Substitutions in a nanobody modelled against a Dyella DUF4189 protein

A tryptophan on a β-strand was the most distinctive residue of the site on the target, a DUF4189 domain-containing protein from an unclassified Dyella. The site consisted mostly of strands, with some helix and loop residues. All binding effects described here, like the structures behind them, were computed rather than measured.

Target sequence: MRYLSRWGSIATSNTTQKMGVSFGELSQSIAQRNAMERCASPDCRIDFTYRDQCVAVAWGATYSSMSSAMTVDEASAISMKRCRKKTSDCQIVYTECSPAEQVP

Starting nanobody sequence: QVQLVESGGGLVQAGGSLRLSCAASGYTDGINAMGWYRQAPGKERELVAGIELRYGVTYYADSVKGRFTISRDNAKNTVYLQMNSLKPEDTAVYYCAARDVYYFGLMYWGQGTQVTVSS

Residues were numbered sequentially along each chain, without an antibody numbering scheme. Each candidate was made from and compared with the best design so far, called the parent.

The first candidate carried Y55P in CDR2, where the tyrosine lay against target V72, T95, E96 and C97. Predicted binding was weaker, and the parent was retained. The complex could not be modelled reliably, but proline removed a broad contact surface and may also have distorted the loop.

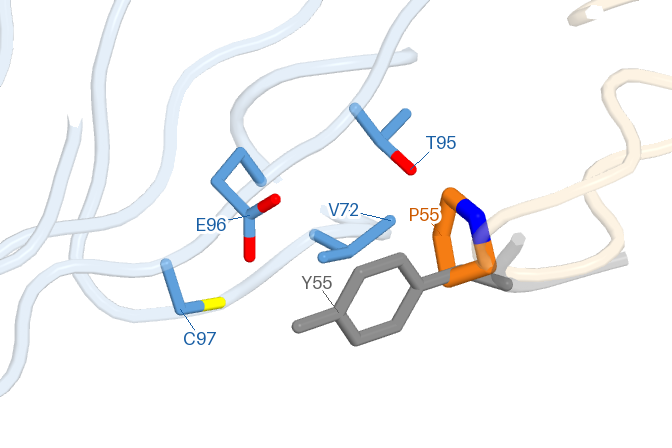
Y55P is overlaid on the parent's pose, with the old side chain gray, the new one orange, and target V72, T95, E96 and C97 blue. Only one of the repeated predictions is pictured each time, with dashes for its possible hydrogen bonds; the text counts only contacts that most of the models share.

Y59W enlarged a CDR2 tyrosine that rested on the target's helical residues M80 and R84. The calculation disfavored it and gave no dependable binding geometry. The indole may have been too bulky for the space beside the helix.

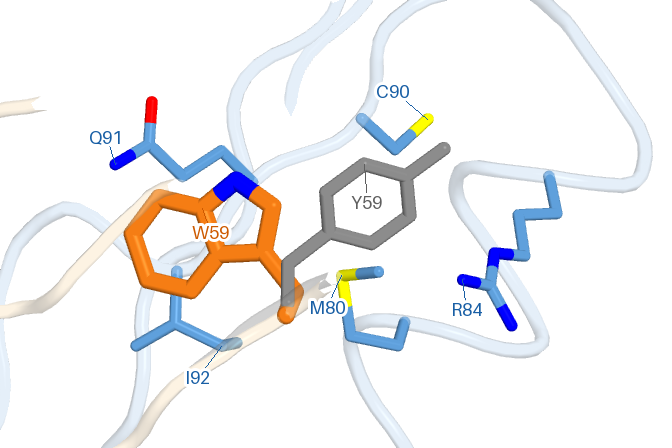
Y59W is overlaid on the parent's pose beside target M80, R84 and I92.

Y55N put a small amide in place of the CDR2 ring that contacted target V72 and T95 through C97. The candidate scored below the parent. Its placement on the target was uncertain, although asparagine plausibly offered too little surface to replace the ring.

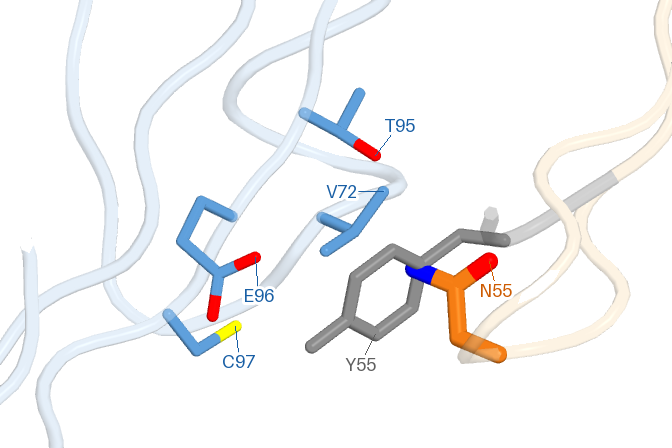
Y55N is shown with target V72, T95, E96 and C97.

In CDR1, N32I replaced an asparagine that hydrogen-bonded to the backbone of target V93. The predicted effect was negative, and no trustworthy complex emerged. An isoleucine side chain cannot make that bond, so it probably left a polar backbone group without a partner.

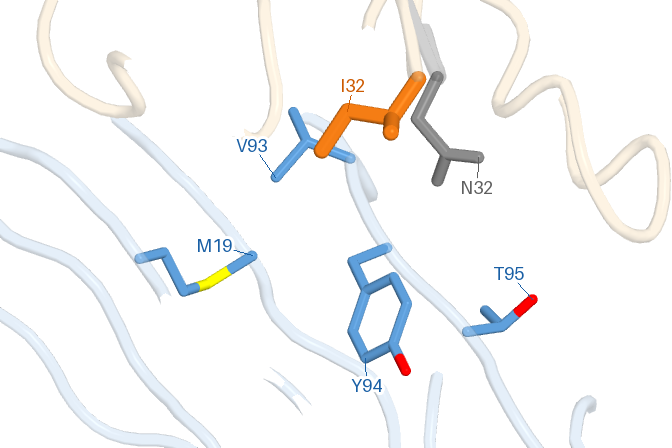
N32I is shown near target M19, V93, Y94 and T95.

A33Y altered the adjacent CDR1 alanine, whose methyl group sat against target V93. The substitution was expected to hurt binding. The nanobody could not be placed with confidence, perhaps because a phenol ring did not fit where the chains approached closely.

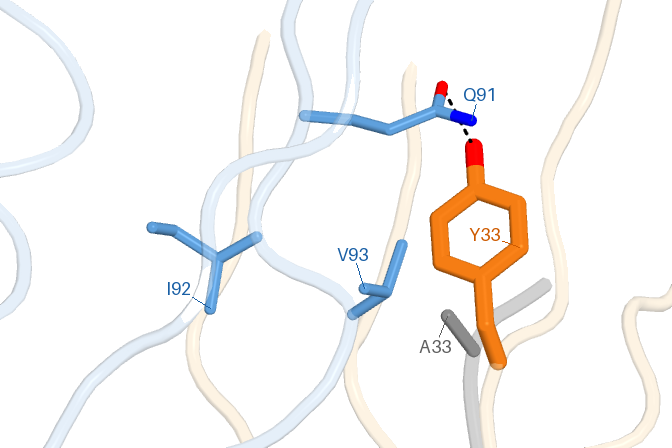
A33Y appears alongside target Q91, I92 and V93.

Y103F removed the hydroxyl from a CDR3 tyrosine lying against target K18. Predicted binding was essentially unchanged, and the parent was kept. Phenylalanine made the same contact, suggesting that the hydroxyl contributed little.

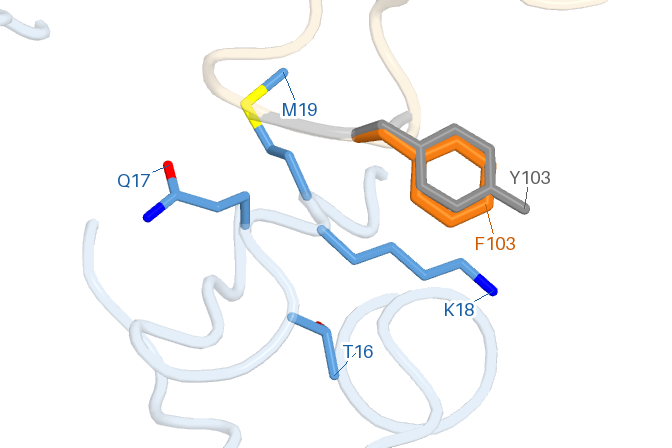
Y103F is drawn with target T16, Q17, K18 and M19.

V57S exchanged a CDR2 valine in contact with target I92 for a smaller, polar residue. This candidate was disfavored by the calculation. Its binding geometry was unresolved, but loss of hydrophobic contact between two branched side chains was a reasonable explanation.

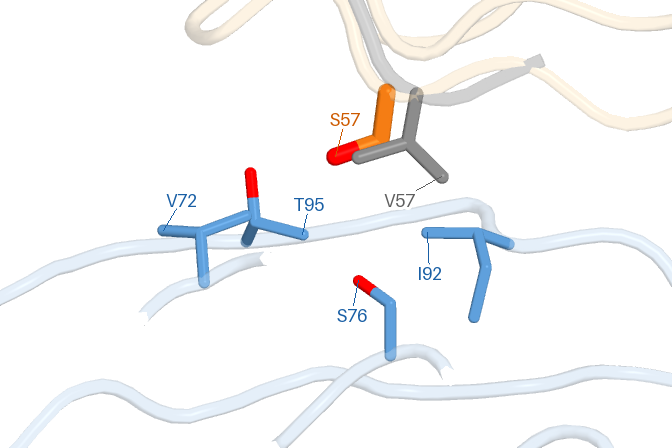
V57S is shown among target V72, S76, I92 and T95.

Y59L placed an aliphatic side chain where the CDR2 tyrosine met target M80 and R84. It scored below the parent and yielded no reliable model of the complex. Together with the tryptophan result, this suggested that hydrophobic character alone did not satisfy the position.

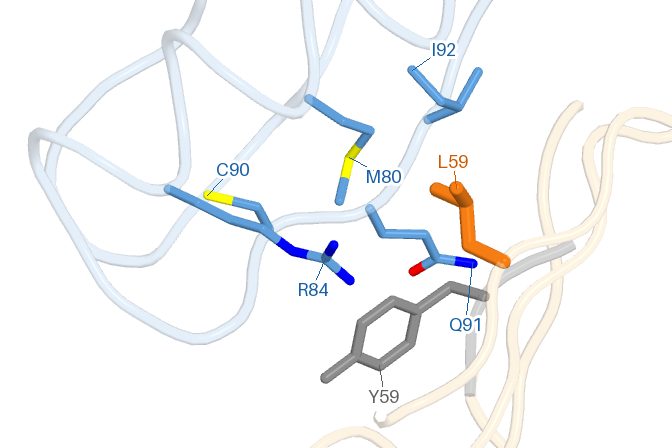
Y59L appears with target M80, R84 and I92.

At the base of CDR3, R99L replaced an arginine that leaned on the target's tryptophan, W59, and on its V93. The predicted effect was neutral, so arginine stayed. Leucine touched the same residues, which implied that this contact relied on nonpolar surface more than on charge.

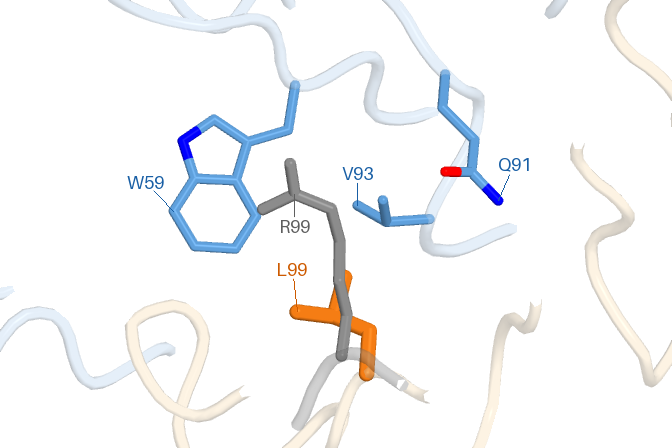
R99L is shown beside target W59, Q91 and V93.

F104W enlarged a CDR3 phenylalanine that contacted target T12, Q17, M19 and W59 and shared a backbone hydrogen bond with Q17. The candidate scored about level with the parent and was not adopted. Tryptophan kept the bond and lay against target K18, M19, W59 and V93, so the patch apparently accommodated either ring.

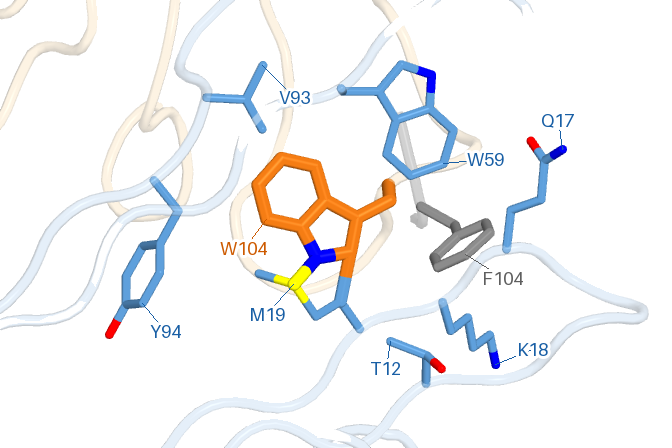
F104W is drawn with target T12, Q17, K18, M19, W59 and V93.

R54K changed the CDR2 arginine that formed a salt bridge with target E96. The calculation showed no clear preference, and the parent stood. Lysine preserved the bridge, suggesting that either positive residue could serve. Elsewhere, nanobody K65 came close to the like-charged target R84.

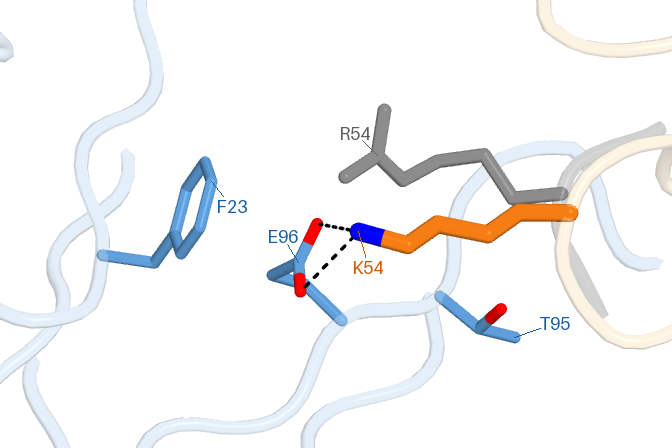
R54K is shown near target F23, T95 and E96.

Y55H introduced an imidazole at the CDR2 position that contacted target V72, T95, E96 and C97. Predicted binding was stronger, and this candidate became the parent. Histidine stayed against target V72 and T95 and hydrogen-bonded to the threonine, while nanobody R54 gained contact with target Y94 and a hydrogen bond to the T95 backbone. Unlike proline or asparagine, histidine offered both a flat aromatic face and polar atoms, which probably suited this partly polar patch.

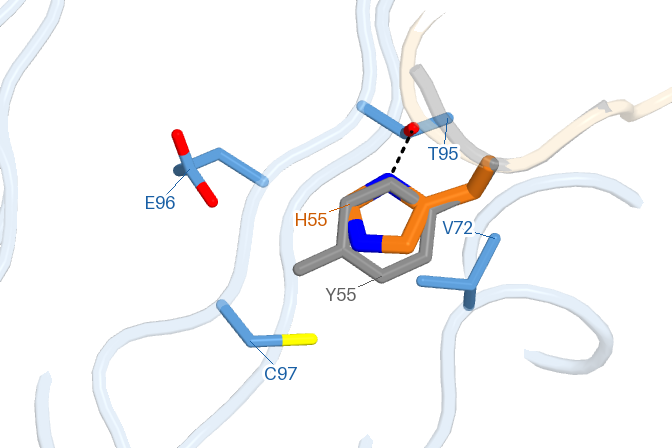
Y55H appears with target V72, T95, E96 and C97.

On the new parent, G105D added an acidic side chain at a CDR3 glycine that only grazed target Q17. The predicted effect was strongly negative. No convincing complex was obtained, and so slight a contact did not explain the loss. The loop may have needed glycine's flexibility or lacked room for a carboxylate.

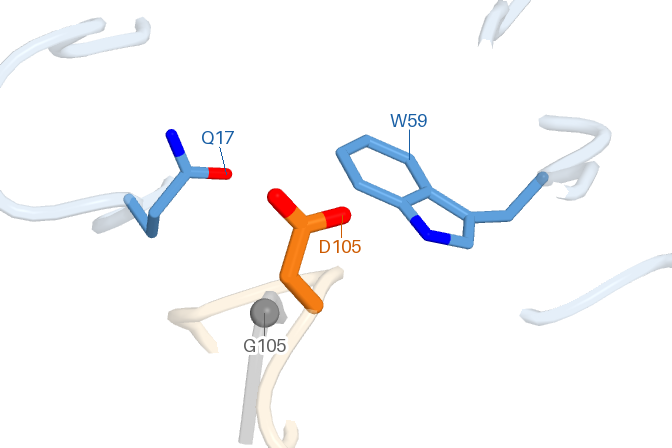
G105D is overlaid on the parent's pose near target Q17 and W59.

Y59N shortened the CDR2 tyrosine that, in this parent, rested on target M80. The calculation strongly favored it, and it was carried forward with Y55H. Asparagine retained the M80 contact, reached target I92 and hydrogen-bonded to its backbone. The backbone of nanobody Y60 also gained a hydrogen bond to target R84. A compact amide able to pair with the strand backbone probably supplied what tryptophan and leucine had not, although those were tested on the earlier parent.

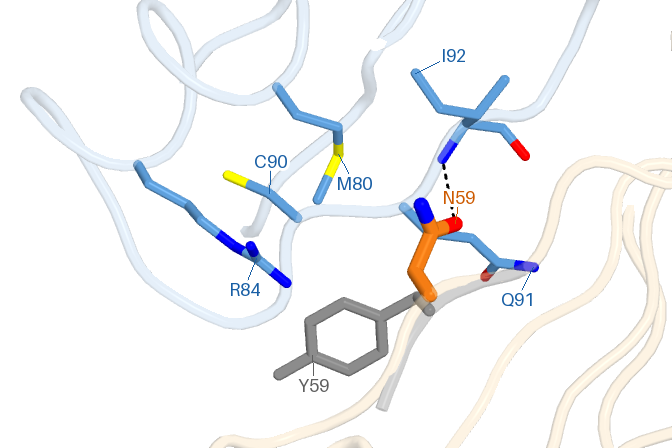
Y59N is shown with target M80, R84, C90, Q91 and I92.

V101A trimmed a CDR3 valine that by then made only glancing contact with target M19 and Y94. Predicted binding stayed about the same, and valine was retained. Alanine had no persistent target contact, nanobody Y103 picked up target T16, and nanobody N32 lost its bond to the target V93 backbone. The valine side chain appeared to add little in this parent.

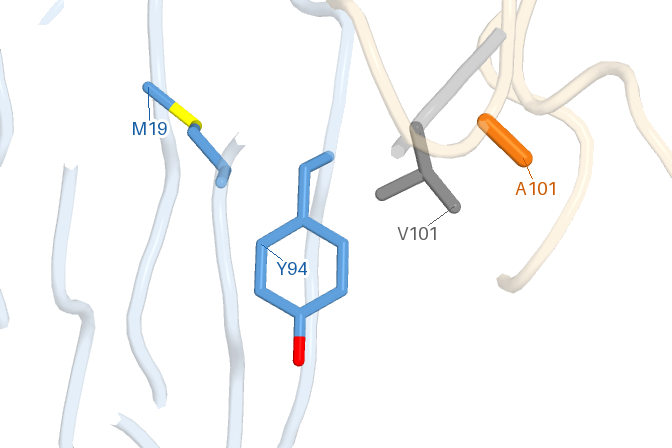
V101A is drawn beside target M19 and Y94.

A33L lengthened the CDR1 alanine seated against target V93. The candidate scored far below the parent. Leucine touched target Q91 as well as V93, but the backbone of nanobody M34 lost its hydrogen bond to Q91, and framework L47 lost both its backbone bond and its packing with target D89. As with tyrosine, the added bulk probably prevented the nanobody from sitting close to the strand.

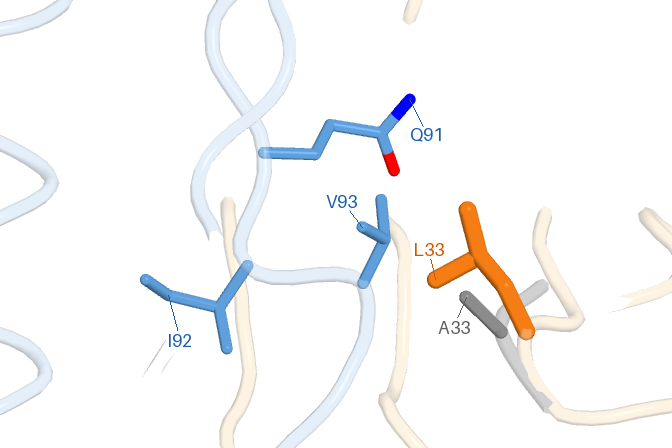
A33L appears alongside target Q91, I92 and V93.

G35Y installed a ring at a CDR1 glycine that lightly brushed target Q91. Predicted binding was much weaker. The tyrosine lay against Q91 and hydrogen-bonded to it and to the target I92 backbone. Nanobody Y37 and R99 also bonded to Q91, and nanobody V57 reached target V72. However, nanobody A33 left target V93, and the backbone bonds from M34 and L47 to target Q91 and D89 disappeared. Those same bonds had been lost with A33L, suggesting that close seating mattered more than added side-chain contacts.

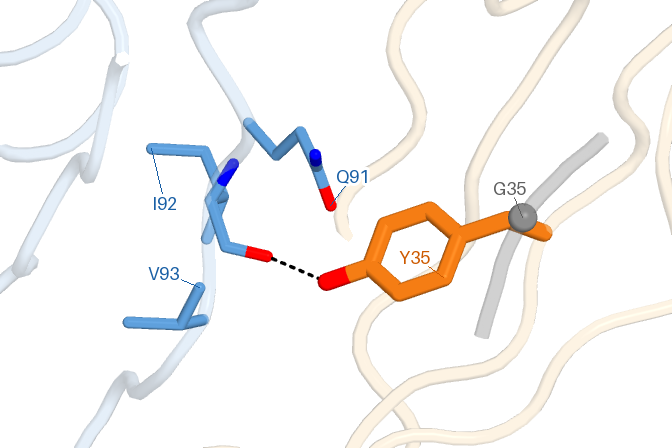
G35Y is shown with target Q91, I92 and V93.

Y102F removed the hydroxyl from a CDR3 tyrosine whose backbone hydrogen-bonded to that of target M19. The substitution was expected to help binding and was adopted. Phenylalanine settled against target M19, V21 and Y94, while nanobody V101 took over the backbone bond and contacted target M19 and W59. In exchange, nanobody Y103 left target K18, and F104 lost its bond to target Q17 and its contact with M19. The less polar ring seemed to have entered a hydrophobic patch, shifting the loop along the strand.

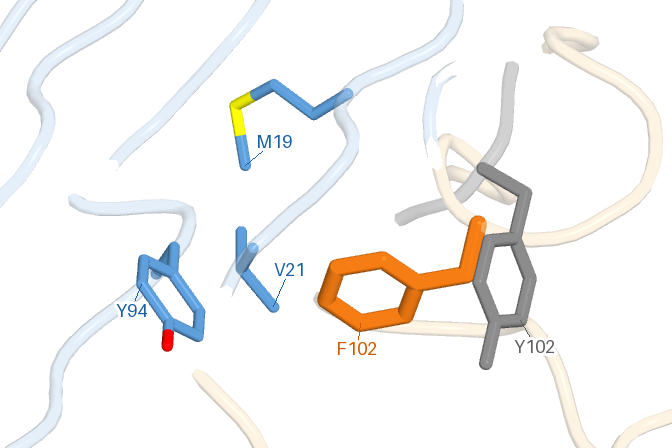
Y102F is drawn with target M19, V21 and Y94.

The best design overall was Y55H+Y59N+Y102F. Its predicted binding was far stronger than that of the starting nanobody, and its interface was modelled with confidence.

Final nanobody sequence: QVQLVESGGGLVQAGGSLRLSCAASGYTDGINAMGWYRQAPGKERELVAGIELRHGVTNYADSVKGRFTISRDNAKNTVYLQMNSLKPEDTAVYYCAARDVFYFGLMYWGQGTQVTVSS

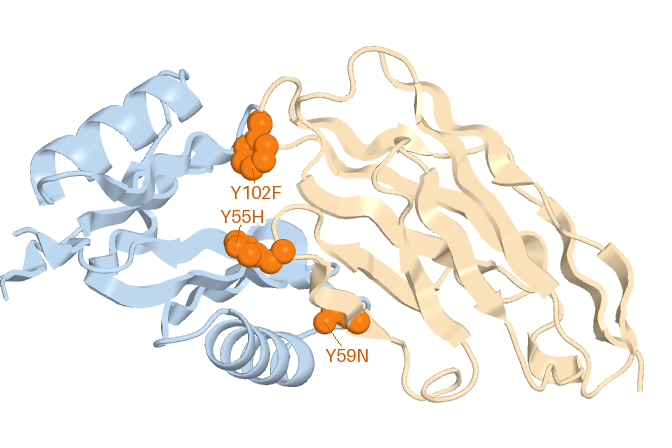
The whole final complex is shown with the target pale blue, the nanobody pale orange and the substituted side chains as orange spheres.

Taken together, the predictions favored a binder seated closely along target D89 through E96, with short polar side chains bonding to the target backbone. Nanobody N32, E52 and N59 did so at target V93, T95 and I92, respectively, supported by backbone bonds from nanobody M34, L47 and Y60 to target Q91, D89 and R84. In CDR2, the calculation also preferred a small polar ring at 55 and a hydrophobic valine at 57, and accepted arginine or lysine at 54 opposite target E96. In CDR3, it favored a nonpolar ring at 102 against target M19, V21 and Y94, with nanobody V101 pairing with the M19 backbone. The substitutions tried at nanobody 99, 103 and 104 made little difference. The predictions argued against bulk at binder positions 33 and 35, isoleucine at 32, loss of the aromatic ring at 55, serine at 57, large hydrophobic residues at 59 and aspartate in place of glycine at 105.